# Fitting a nanobody to a surface of strands and scattered charges

How does a binder grip a surface where charges, hydrophobic side chains and exposed backbone lie side by side? It has to cover the greasy patches without stranding polar groups away from water. This is the problem posed by our target, a bacterial carboxypeptidase regulatory-like domain-containing protein, at a site built mostly of β-strands.

The target sequence: MRIFSLLVVLLLASFGCDSGPKLYDISGKVSFDGVPVAKGDITLRPEKTSTAPQGAMIKDGSFQMKANEGKYKVEIISTRLVPGKKGPMGEDAIEEFIPEKYNTKTTLSAEVKTTGKNELLFELTSKK

The starting binder, a nanobody of 118 residues: EVQLQESGGGLVQAGGSLRLSCAASGSTDGIYYTGWYRQAPGKQREVVAVIQLFGSTNYVDSVKGRFTISRDNAKNTVYLQMNSLKPEDTAVYYCNVKYYSGGTKTEWGKGTLVTVSS

Modelled complex:
């Protein structure tokens, strides 16, 4: 629903507000051990369970997305080839390399605000 | 709990195409990773392609440019489009998912046979 009236201002402001959720622009950067994450997913899971997770692809260390305002747990997941280990066809194997403390056991959080820019920075490390 | 069903395998001549499907059912809300794997007779199971919840993908080099992994979120189904098939692609193909449910869990499908004749 998109009905949004700007005329409602004066003491008539009870009409024209759409009760649907608003989405706000978010951008950000993700690195791992100082290297931009080439490909991955960033997921924003609402701290309230009544709304669906929102997210985006990470490409060349950057992401852009839209999300509702509020507080989120942040999960970051990426895969890469495993150097030196070969499959039966001579290919490198694939691994998930982002530590669990940044996804399934995440300690990362973010807040999406209604004013200002939502610019996020995640500098992840393999160090415990 | 998540249940997986693969389909779309069969016999095809070299150069042909197949599309595999991995349909997920049950408690699918926590799925963040789906992978296609294959196991040729007498060999270990190996990853072929992976797709994450918001669409990032990775492929082993031997299938890049020939195989495409994709997802239809409305159907909870992940596809593997396999083009320009070679006899070396003959294997049982398995899907798996990884999902969060009080910790990381993995569920595997039963597999679908792909045979590529020369």
């Amino acid at each position: 629903m998109r009905i949004f009236s700007l005329l409602v201002v004066l003491l008539l402001a009870s009409f024209g507000c759409d009760s649907g959720p608003k989405l706000y622009d978010i951008s950000g950067k993700v690195s791992f051990d100082g290297v931009p994450v080439a490909k991955g997913d960033i997921t924003l899971r609402p701290e309230k369970t009544s709304t669906a997770p929102q997210g985006a692809m990470i490409k060349d260390g950057s992401f852009q997305m839209k999300a509702n305002e509020g507080k989120y747990k942040v999960e970051i997941i990426s895969t890469r080839l495993v150097p030196g280990k070969k499959g039966p066809m001579g290919e490198d194997a694939i691994e998930e390399f982002i530590p669990e403390k940044y996804n399934t056991k995440t300690t990362l959080s973010a807040e999406v605000k209604t004013t200002g820019k939502n610019e996020l920075l995640f500098e992840l490390t393999s160090k415990k | 709990e998540v249940q997986l069903q693969e389909s779309g395998g069969g016999l095809v001549q070299a150069g042909g195409s197949l599309r595999l499907s991995c349909a997920a059912s049950g408690s699918t809300d926590g799925i963040y990773y789906t992978g296609w794997y294959r196991q040729a007779p007498g060999k270990q199971r190996e990853v072929v392609a992976v797709i994450q919840l918001f669409g990032s993908t990775n492929y082993v080099d031997s299938v890049k440019g020939r195989f495409t992994i994709s997802r239809d979120n409305a159907k909870n189904t992940v596809y593997l489009q396999m083009n320009s098939l070679k006899p070396e692609d003959t294997a049982v193909y398995y899907c798996n998912v990884k999902y969060y449910s009080g910790g990381t869990k993995t569920e595997w499908g039963k597999g679908t046979l792909v045979t590529v004749s020369s």

Numbering is sequential along each chain and follows no antibody scheme. Nothing here is measured: every structure and outcome is a computed prediction. Each variant introduces binder mutations into the baseline, the best design so far.

## CDR2 and the target's strands

What does Phe54Ala do to target engagement? It is predicted to weaken it. In the binder's CDR2 loop, Phe54 lies against target Asp41, Thr43, Gln54, Gly55 and Ala56, while its backbone hydrogen-bonds to Asp41. Glycine and alanine leave a shallow surface that a flat ring can cover. A methyl group probably cannot, and the variant has no reliable placement on the target.

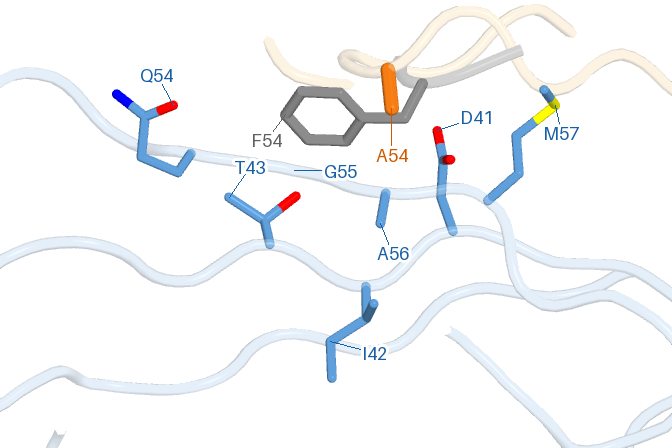
Phe54Ala, with the old side chain in gray, the new one in orange, and target residues including Asp41, Gly55 and Ala56 in blue. Here and below, any dashes link polar atoms that lie close in one sampled model; the text counts only contacts that most of the models share.

Is binding lost with Leu53Arg/Phe54Leu? Yes, predicted binding declines. Both original residues hydrogen-bond through their backbones to target Asp41. The variant adds a charge and replaces the ring with a branched chain, and no convincing complex emerges. This pair alone cannot tell us which mutation is responsible.

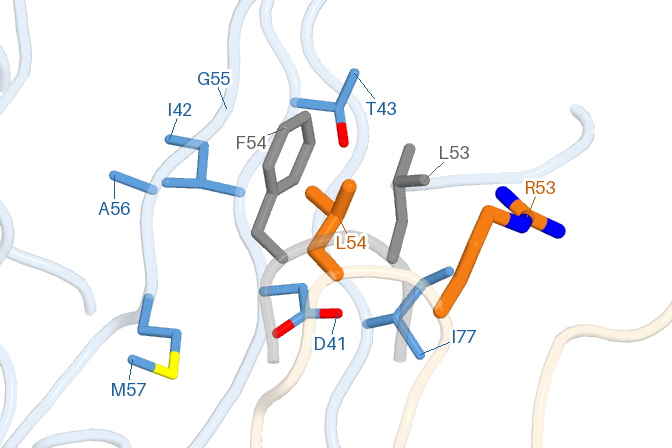
Leu53Arg/Phe54Leu near target Asp41, Thr43, Ala56 and Ile77.

True or false: Gln52Glu would favor binding relative to the baseline? False; it is expected to disfavor it. Binder Gln52 rests against target Asp41 and Ile77 and hydrogen-bonds to the Ile77 backbone. Glutamate has nearly the same shape, but lacks the amide donor and would put a negative charge beside an aspartate. Either could explain the loss, though the variant's position is too uncertain to say.

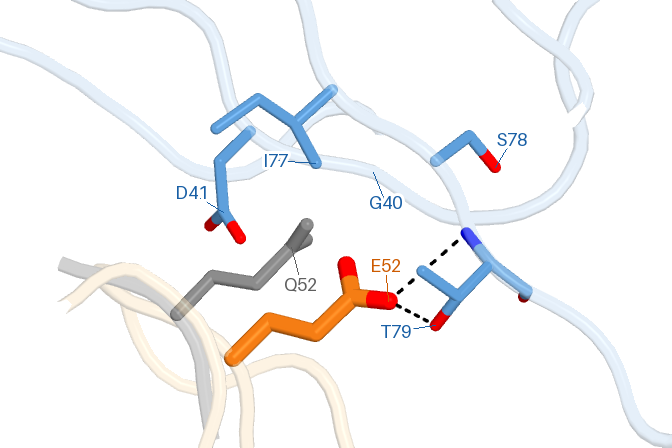
Gln52Glu with target Asp41, Ile77 and Thr79.

How would you characterize the effect of Val50Glu? Unfavorable: modelled binding suffers. Binder Val50, at the start of CDR2, sits against target Thr79. The variant finds no dependable fit, plausibly because a longer, charged side chain is costly to strip of water in a space that held valine.

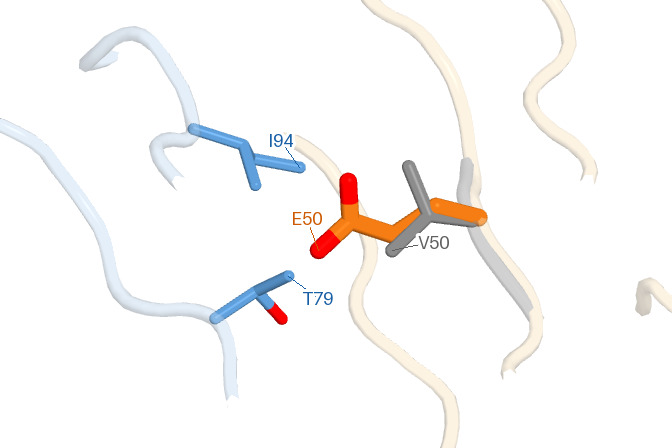
Val50Glu laid onto the earlier design's pose, beside target Thr79 and Ile94.

Would Asn58Phe be worth keeping? No, computed binding declines with it. Binder Asn58, toward the other end of CDR2, hydrogen-bonds to target Thr79. A phenyl ring cannot make that bond and needs more room, which may be why no clear binding arrangement is found.

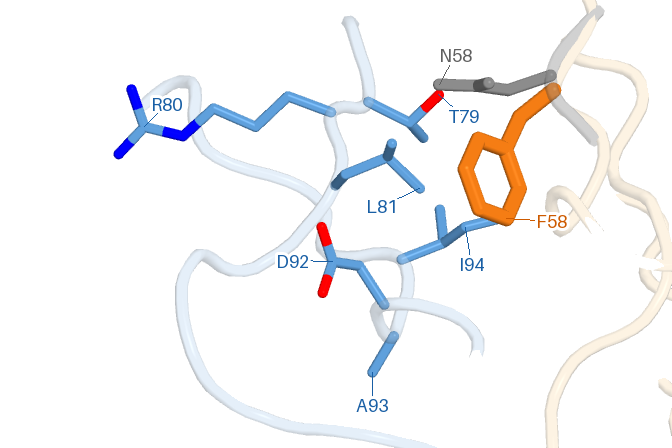
Asn58Phe overlaid on the earlier design's pose, near target Thr79, Arg80, Leu81 and Ile94.

What consequence do you predict for Phe54Ser? Weaker engagement is the expected result. Serine offers a hydroxyl, but little to replace the ring's coverage of target Gly55, Ala56 and their neighbors. As with alanine, the binder's placement becomes unreliable, suggesting that polarity does not compensate for lost surface.

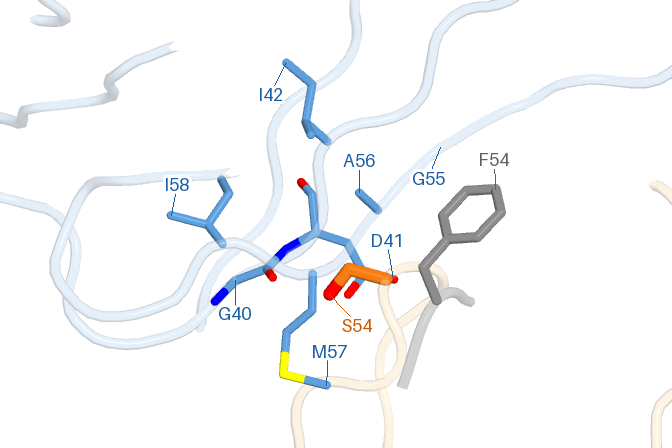
Phe54Ser laid onto the earlier design's pose, with target Asp41, Gly55, Ala56 and Met57.

Does Asn58His cost binding? Yes, in the prediction it does, and the complex is poorly defined. Unlike phenylalanine, histidine can hydrogen-bond, so that ability alone seems insufficient. The bond to target Thr79 may depend on the size and geometry of asparagine's amide.

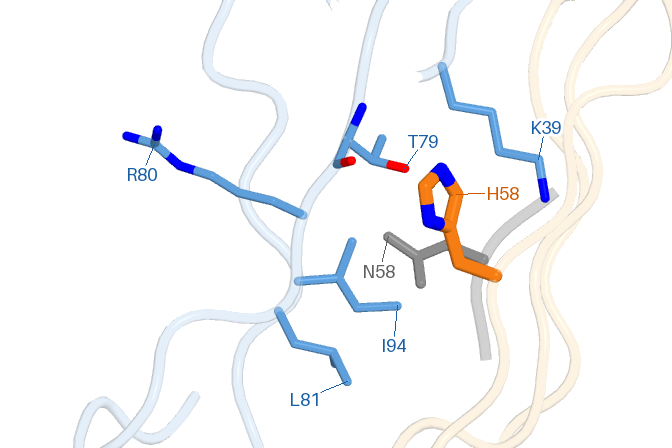
Asn58His among target Lys39, Thr79, Arg80 and Leu81.

True or false: Leu53Arg on its own would favor binding? False; predicted binding is about the same. The backbone hydrogen bond to target Asp41 survives, although the new positive charge comes close to target Arg45. This tolerance points to Phe54Leu as the likelier cause of the earlier pair's decline. The starting design remains the baseline.

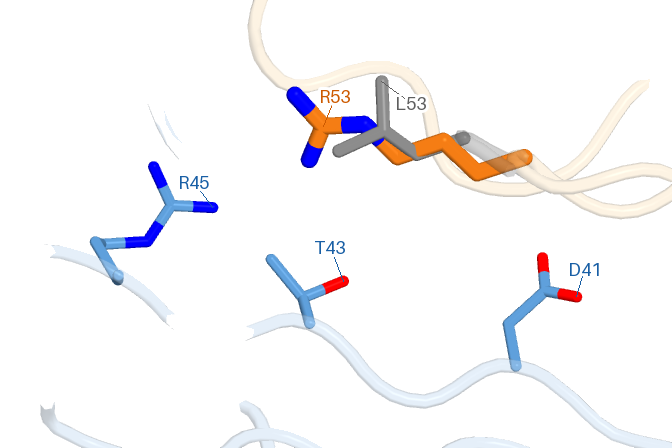
Leu53Arg with target Asp41, Thr43 and Arg45.

## The flanks of CDR2 and the contact from CDR3

What kind of effect does Tyr59Met have? A favorable one: modelled binding improves, and this variant becomes the baseline. At the edge of CDR2, binder Tyr59 only grazes target Leu81 and Ile94, and methionine keeps just a faint contact with Leu81. These contacts do not explain the gain.

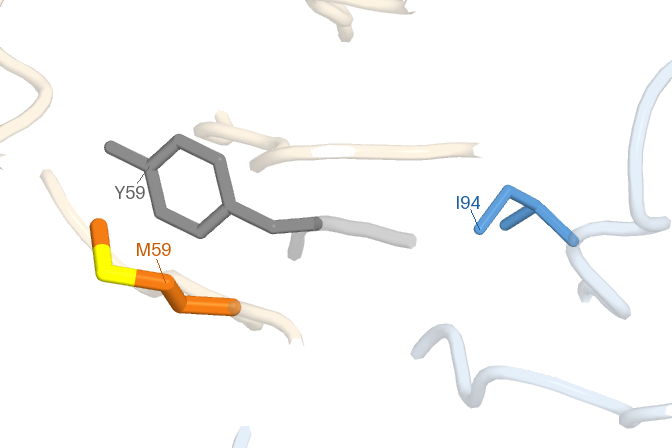
Tyr59Met beside target Ile94.

With Met59 in the binder, would Leu53Arg be worth adopting? Not especially; predicted binding barely changes, and leucine stays. Once again, either residue bonds to target Asp41 through its backbone, which probably explains why the side chain swap matters so little.

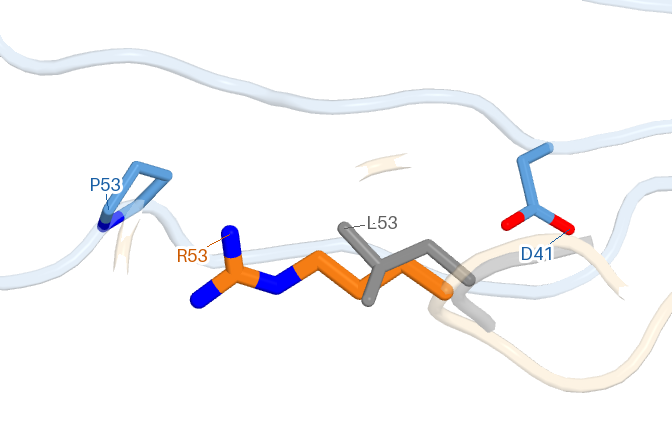
Leu53Arg with target Asp41 and Pro53.

What should we expect from Val50Asn/Tyr100Ile? Essentially no change in computed engagement, so neither mutation is kept. In this baseline, binder Val50 leans on target Ile94, whereas asparagine only brushes target Leu81 and Ile94. In CDR3, isoleucine maintains the contact that Tyr100 makes with target Thr104. Both mutations may be tolerated, or their effects may cancel.

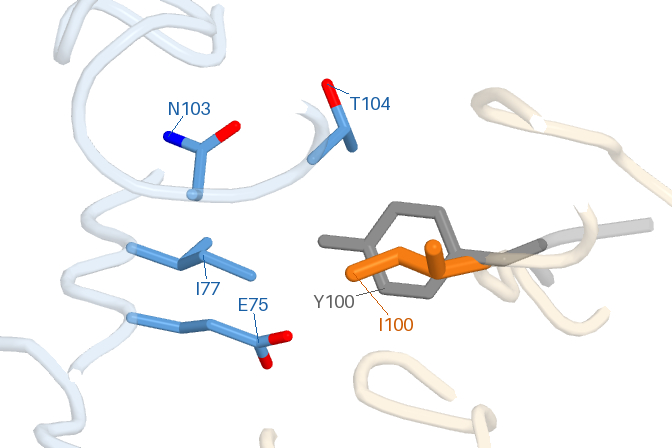
The Tyr100Ile mutation near target Ile77, Asn103 and Thr104.

Is binding lost with Val50Thr? No, it is predicted to improve, and Thr50 joins Met59 in the baseline. Threonine keeps valine's branched shape while exchanging a methyl for a hydroxyl. Valine's packing against target Ile94 gives way to light contact with target Thr79 and Ile94, while binder Gln52 regains the packing against target Ile77 seen in the starting design. The benefit may therefore be indirect, through the way CDR2 settles.

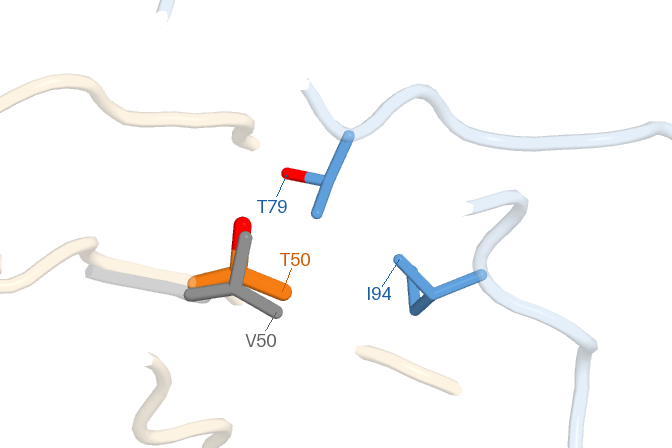
Val50Thr beside target Thr79 and Ile94.

## The CDR2 turn and its surroundings

True or false: Phe54Thr would favor binding over this baseline? False; the prediction is far worse. The baseline's ring still spreads from target Asp41 and Thr43 across to Gly55 and Ala56, and with threonine no trustworthy complex forms. Like alanine and serine, it is probably too small to span that surface.

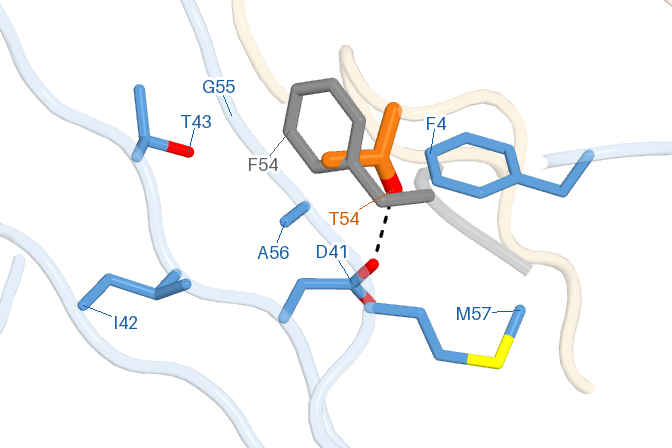
Phe54Thr with target Asp41, Thr43, Gly55 and Ala56.

How would you describe the effect of Gly55Pro/Ser56Tyr? Strongly unfavorable for modelled binding. Binder Gly55 skims target Asp41 and Met57, while binder Ser56 contacts target Gly40 and Met57 and hydrogen-bonds to the Gly40 backbone. Proline forbids many turn shapes open to glycine, and tyrosine adds considerable bulk. Either might disrupt the loop, but the variant has no settled placement and the two effects cannot be separated.

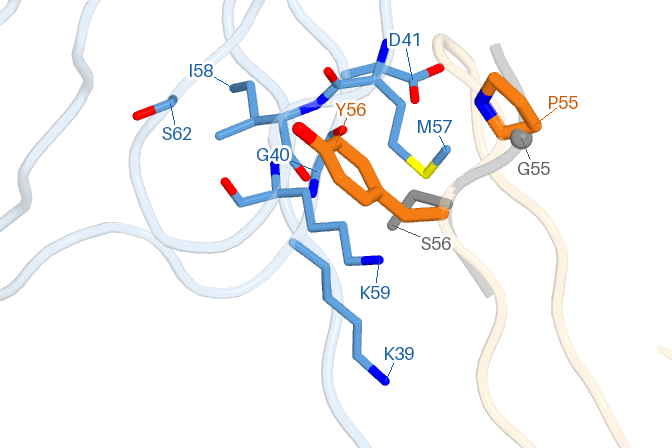
Gly55Pro/Ser56Tyr overlaid on the earlier design's pose, near target Lys39, Gly40, Asp41 and Met57.

If we adopted Thr50Glu, would it earn its place? No, expected binding falls sharply. Binder Thr50 sits lightly against target Thr79 and Ile94, and glutamate again leaves the docking uncertain. Since threonine is welcome here, the trouble is probably charge or length more than polarity itself.

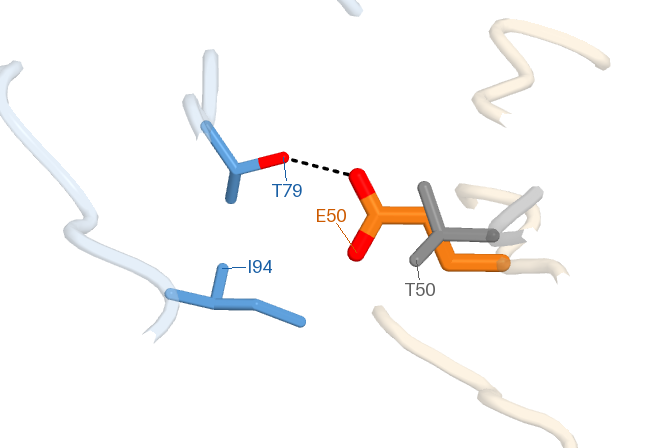
Thr50Glu beside target Thr79 and Ile94.

What happens to engagement with Phe54Leu/Tyr100Leu? It is predicted to be much weaker. The binder gives up one ring over target Gly55 and Ala56 and another against target Ile77 and Thr104, and no credible fit results. The other variants at binder position 54 make that mutation the main suspect, but Tyr100Leu is not tested alone.

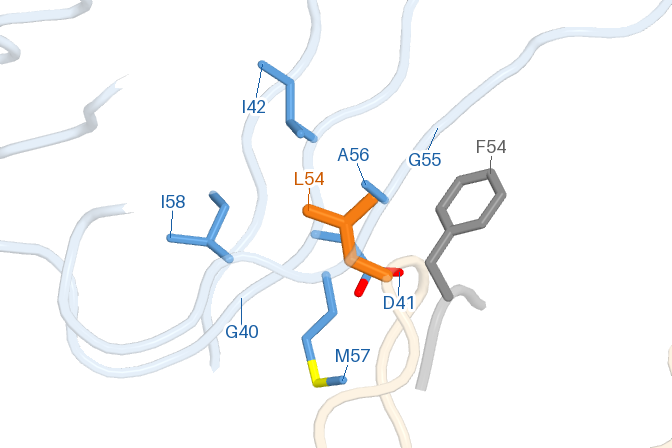
The Phe54Leu mutation laid onto the earlier design's pose, with target Asp41, Gly55 and Ala56.

## CDR1 alongside CDR2

Do we lose binding with Tyr33Trp/Ser56Trp? Yes, computed binding drops steeply. In CDR1, Trp33 touches target Thr79 and Ile94 just as tyrosine does. Binder Trp56 keeps serine's contacts and reaches further, to target Lys39 and Lys59 and a hydrogen bond with the target's Ile58 backbone.

Meanwhile, binder Gln52 gains a hydrogen bond to target Asp41, but loses its packing against Asp41 and Ile77 and its bond to the Ile77 backbone. One or both larger rings may dislodge this central residue, at a cost that extra peripheral contacts do not repay.

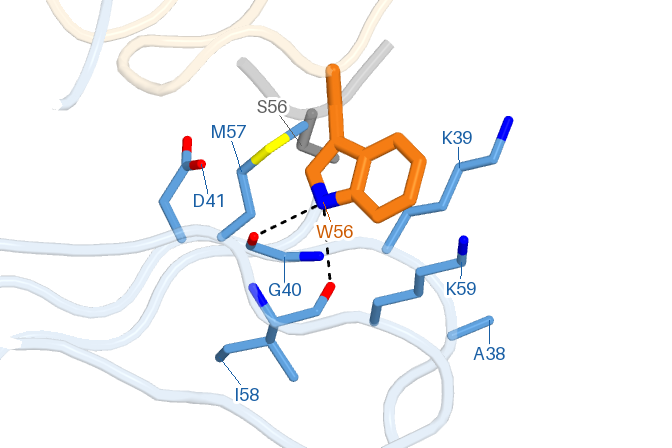
The Ser56Trp mutation among target Lys39, Gly40, Met57, Ile58 and Lys59.

True or false: Tyr32Ile/Ser56Pro would favor binding? True; predicted binding is far better, and both mutations enter the baseline. In CDR1, Ile32 keeps tyrosine's contact with target Ile77 but gives up its packing and hydrogen bond with target Glu96. Binder Pro56 loses serine's hydrogen bond to target Gly40, yet lies against target Lys39 as well as Gly40 and Met57.

Elsewhere, binder Arg45 meets target Met89, binder Asn58 meets target Arg80, and binder Phe54 leaves target Gln54. Proline may stiffen the turn in a useful shape, and isoleucine may suit its hydrophobic neighbor, but neither can be credited alone.

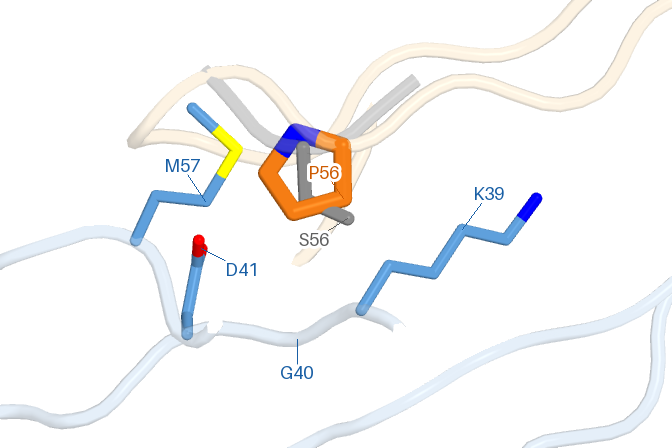
The Ser56Pro mutation with target Lys39, Gly40, Asp41 and Met57.

## The whole interface

The best design overall carries Tyr32Ile/Val50Thr/Ser56Pro/Tyr59Met. It is predicted to bind far better than the starting design, and its interface is modelled with confidence.

Its sequence: EVQLQESGGGLVQAGGSLRLSCAASGSTDGIIYTGWYRQAPGKQREVVATIQLFGPTNMVDSVKGRFTISRDNAKNTVYLQMNSLKPEDTAVYYCNVKYYSGGTKTEWGKGTLVTVSS

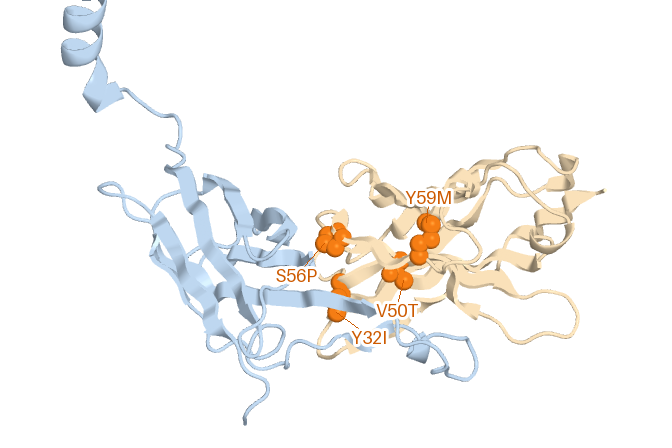
The final complex, with the target in pale blue, the binder in pale orange, and side chains that differ from the start as orange spheres.

So what does this target want from a binder? The predictions favor an interface centered on CDR2. Binder Phe54 supplies a flat aromatic face over target Gly55 and Ala56, while the backbone at binder positions 53 and 54 bonds to target Asp41. Position 53 accepts either leucine or arginine. Neutral amides are favored at binder Gln52, which bonds to target Ile77 and Thr79, and at binder Asn58, which bonds to target Lys39 and Thr79.

Around this core, the favored binder has a small, uncharged threonine at 50, methionine at 59, and isoleucine at 32 together with proline at 56. Binder Tyr33 covers target Thr79, Ile94 and Glu96, and binder Tyr100 meets target Thr104. Binder Lys98 forms a salt bridge with target Glu96, and framework residues lie along the target from Met89 to Ile94, though no variant tests those binder positions.

The predictions argue against smaller, nonaromatic residues at binder position 54, glutamate at 50 or 52, and rings at 58, as well as the pairs Gly55Pro/Ser56Tyr and Tyr33Trp/Ser56Trp. They appear to favor a well-seated CDR2 over extra contacts at its edges.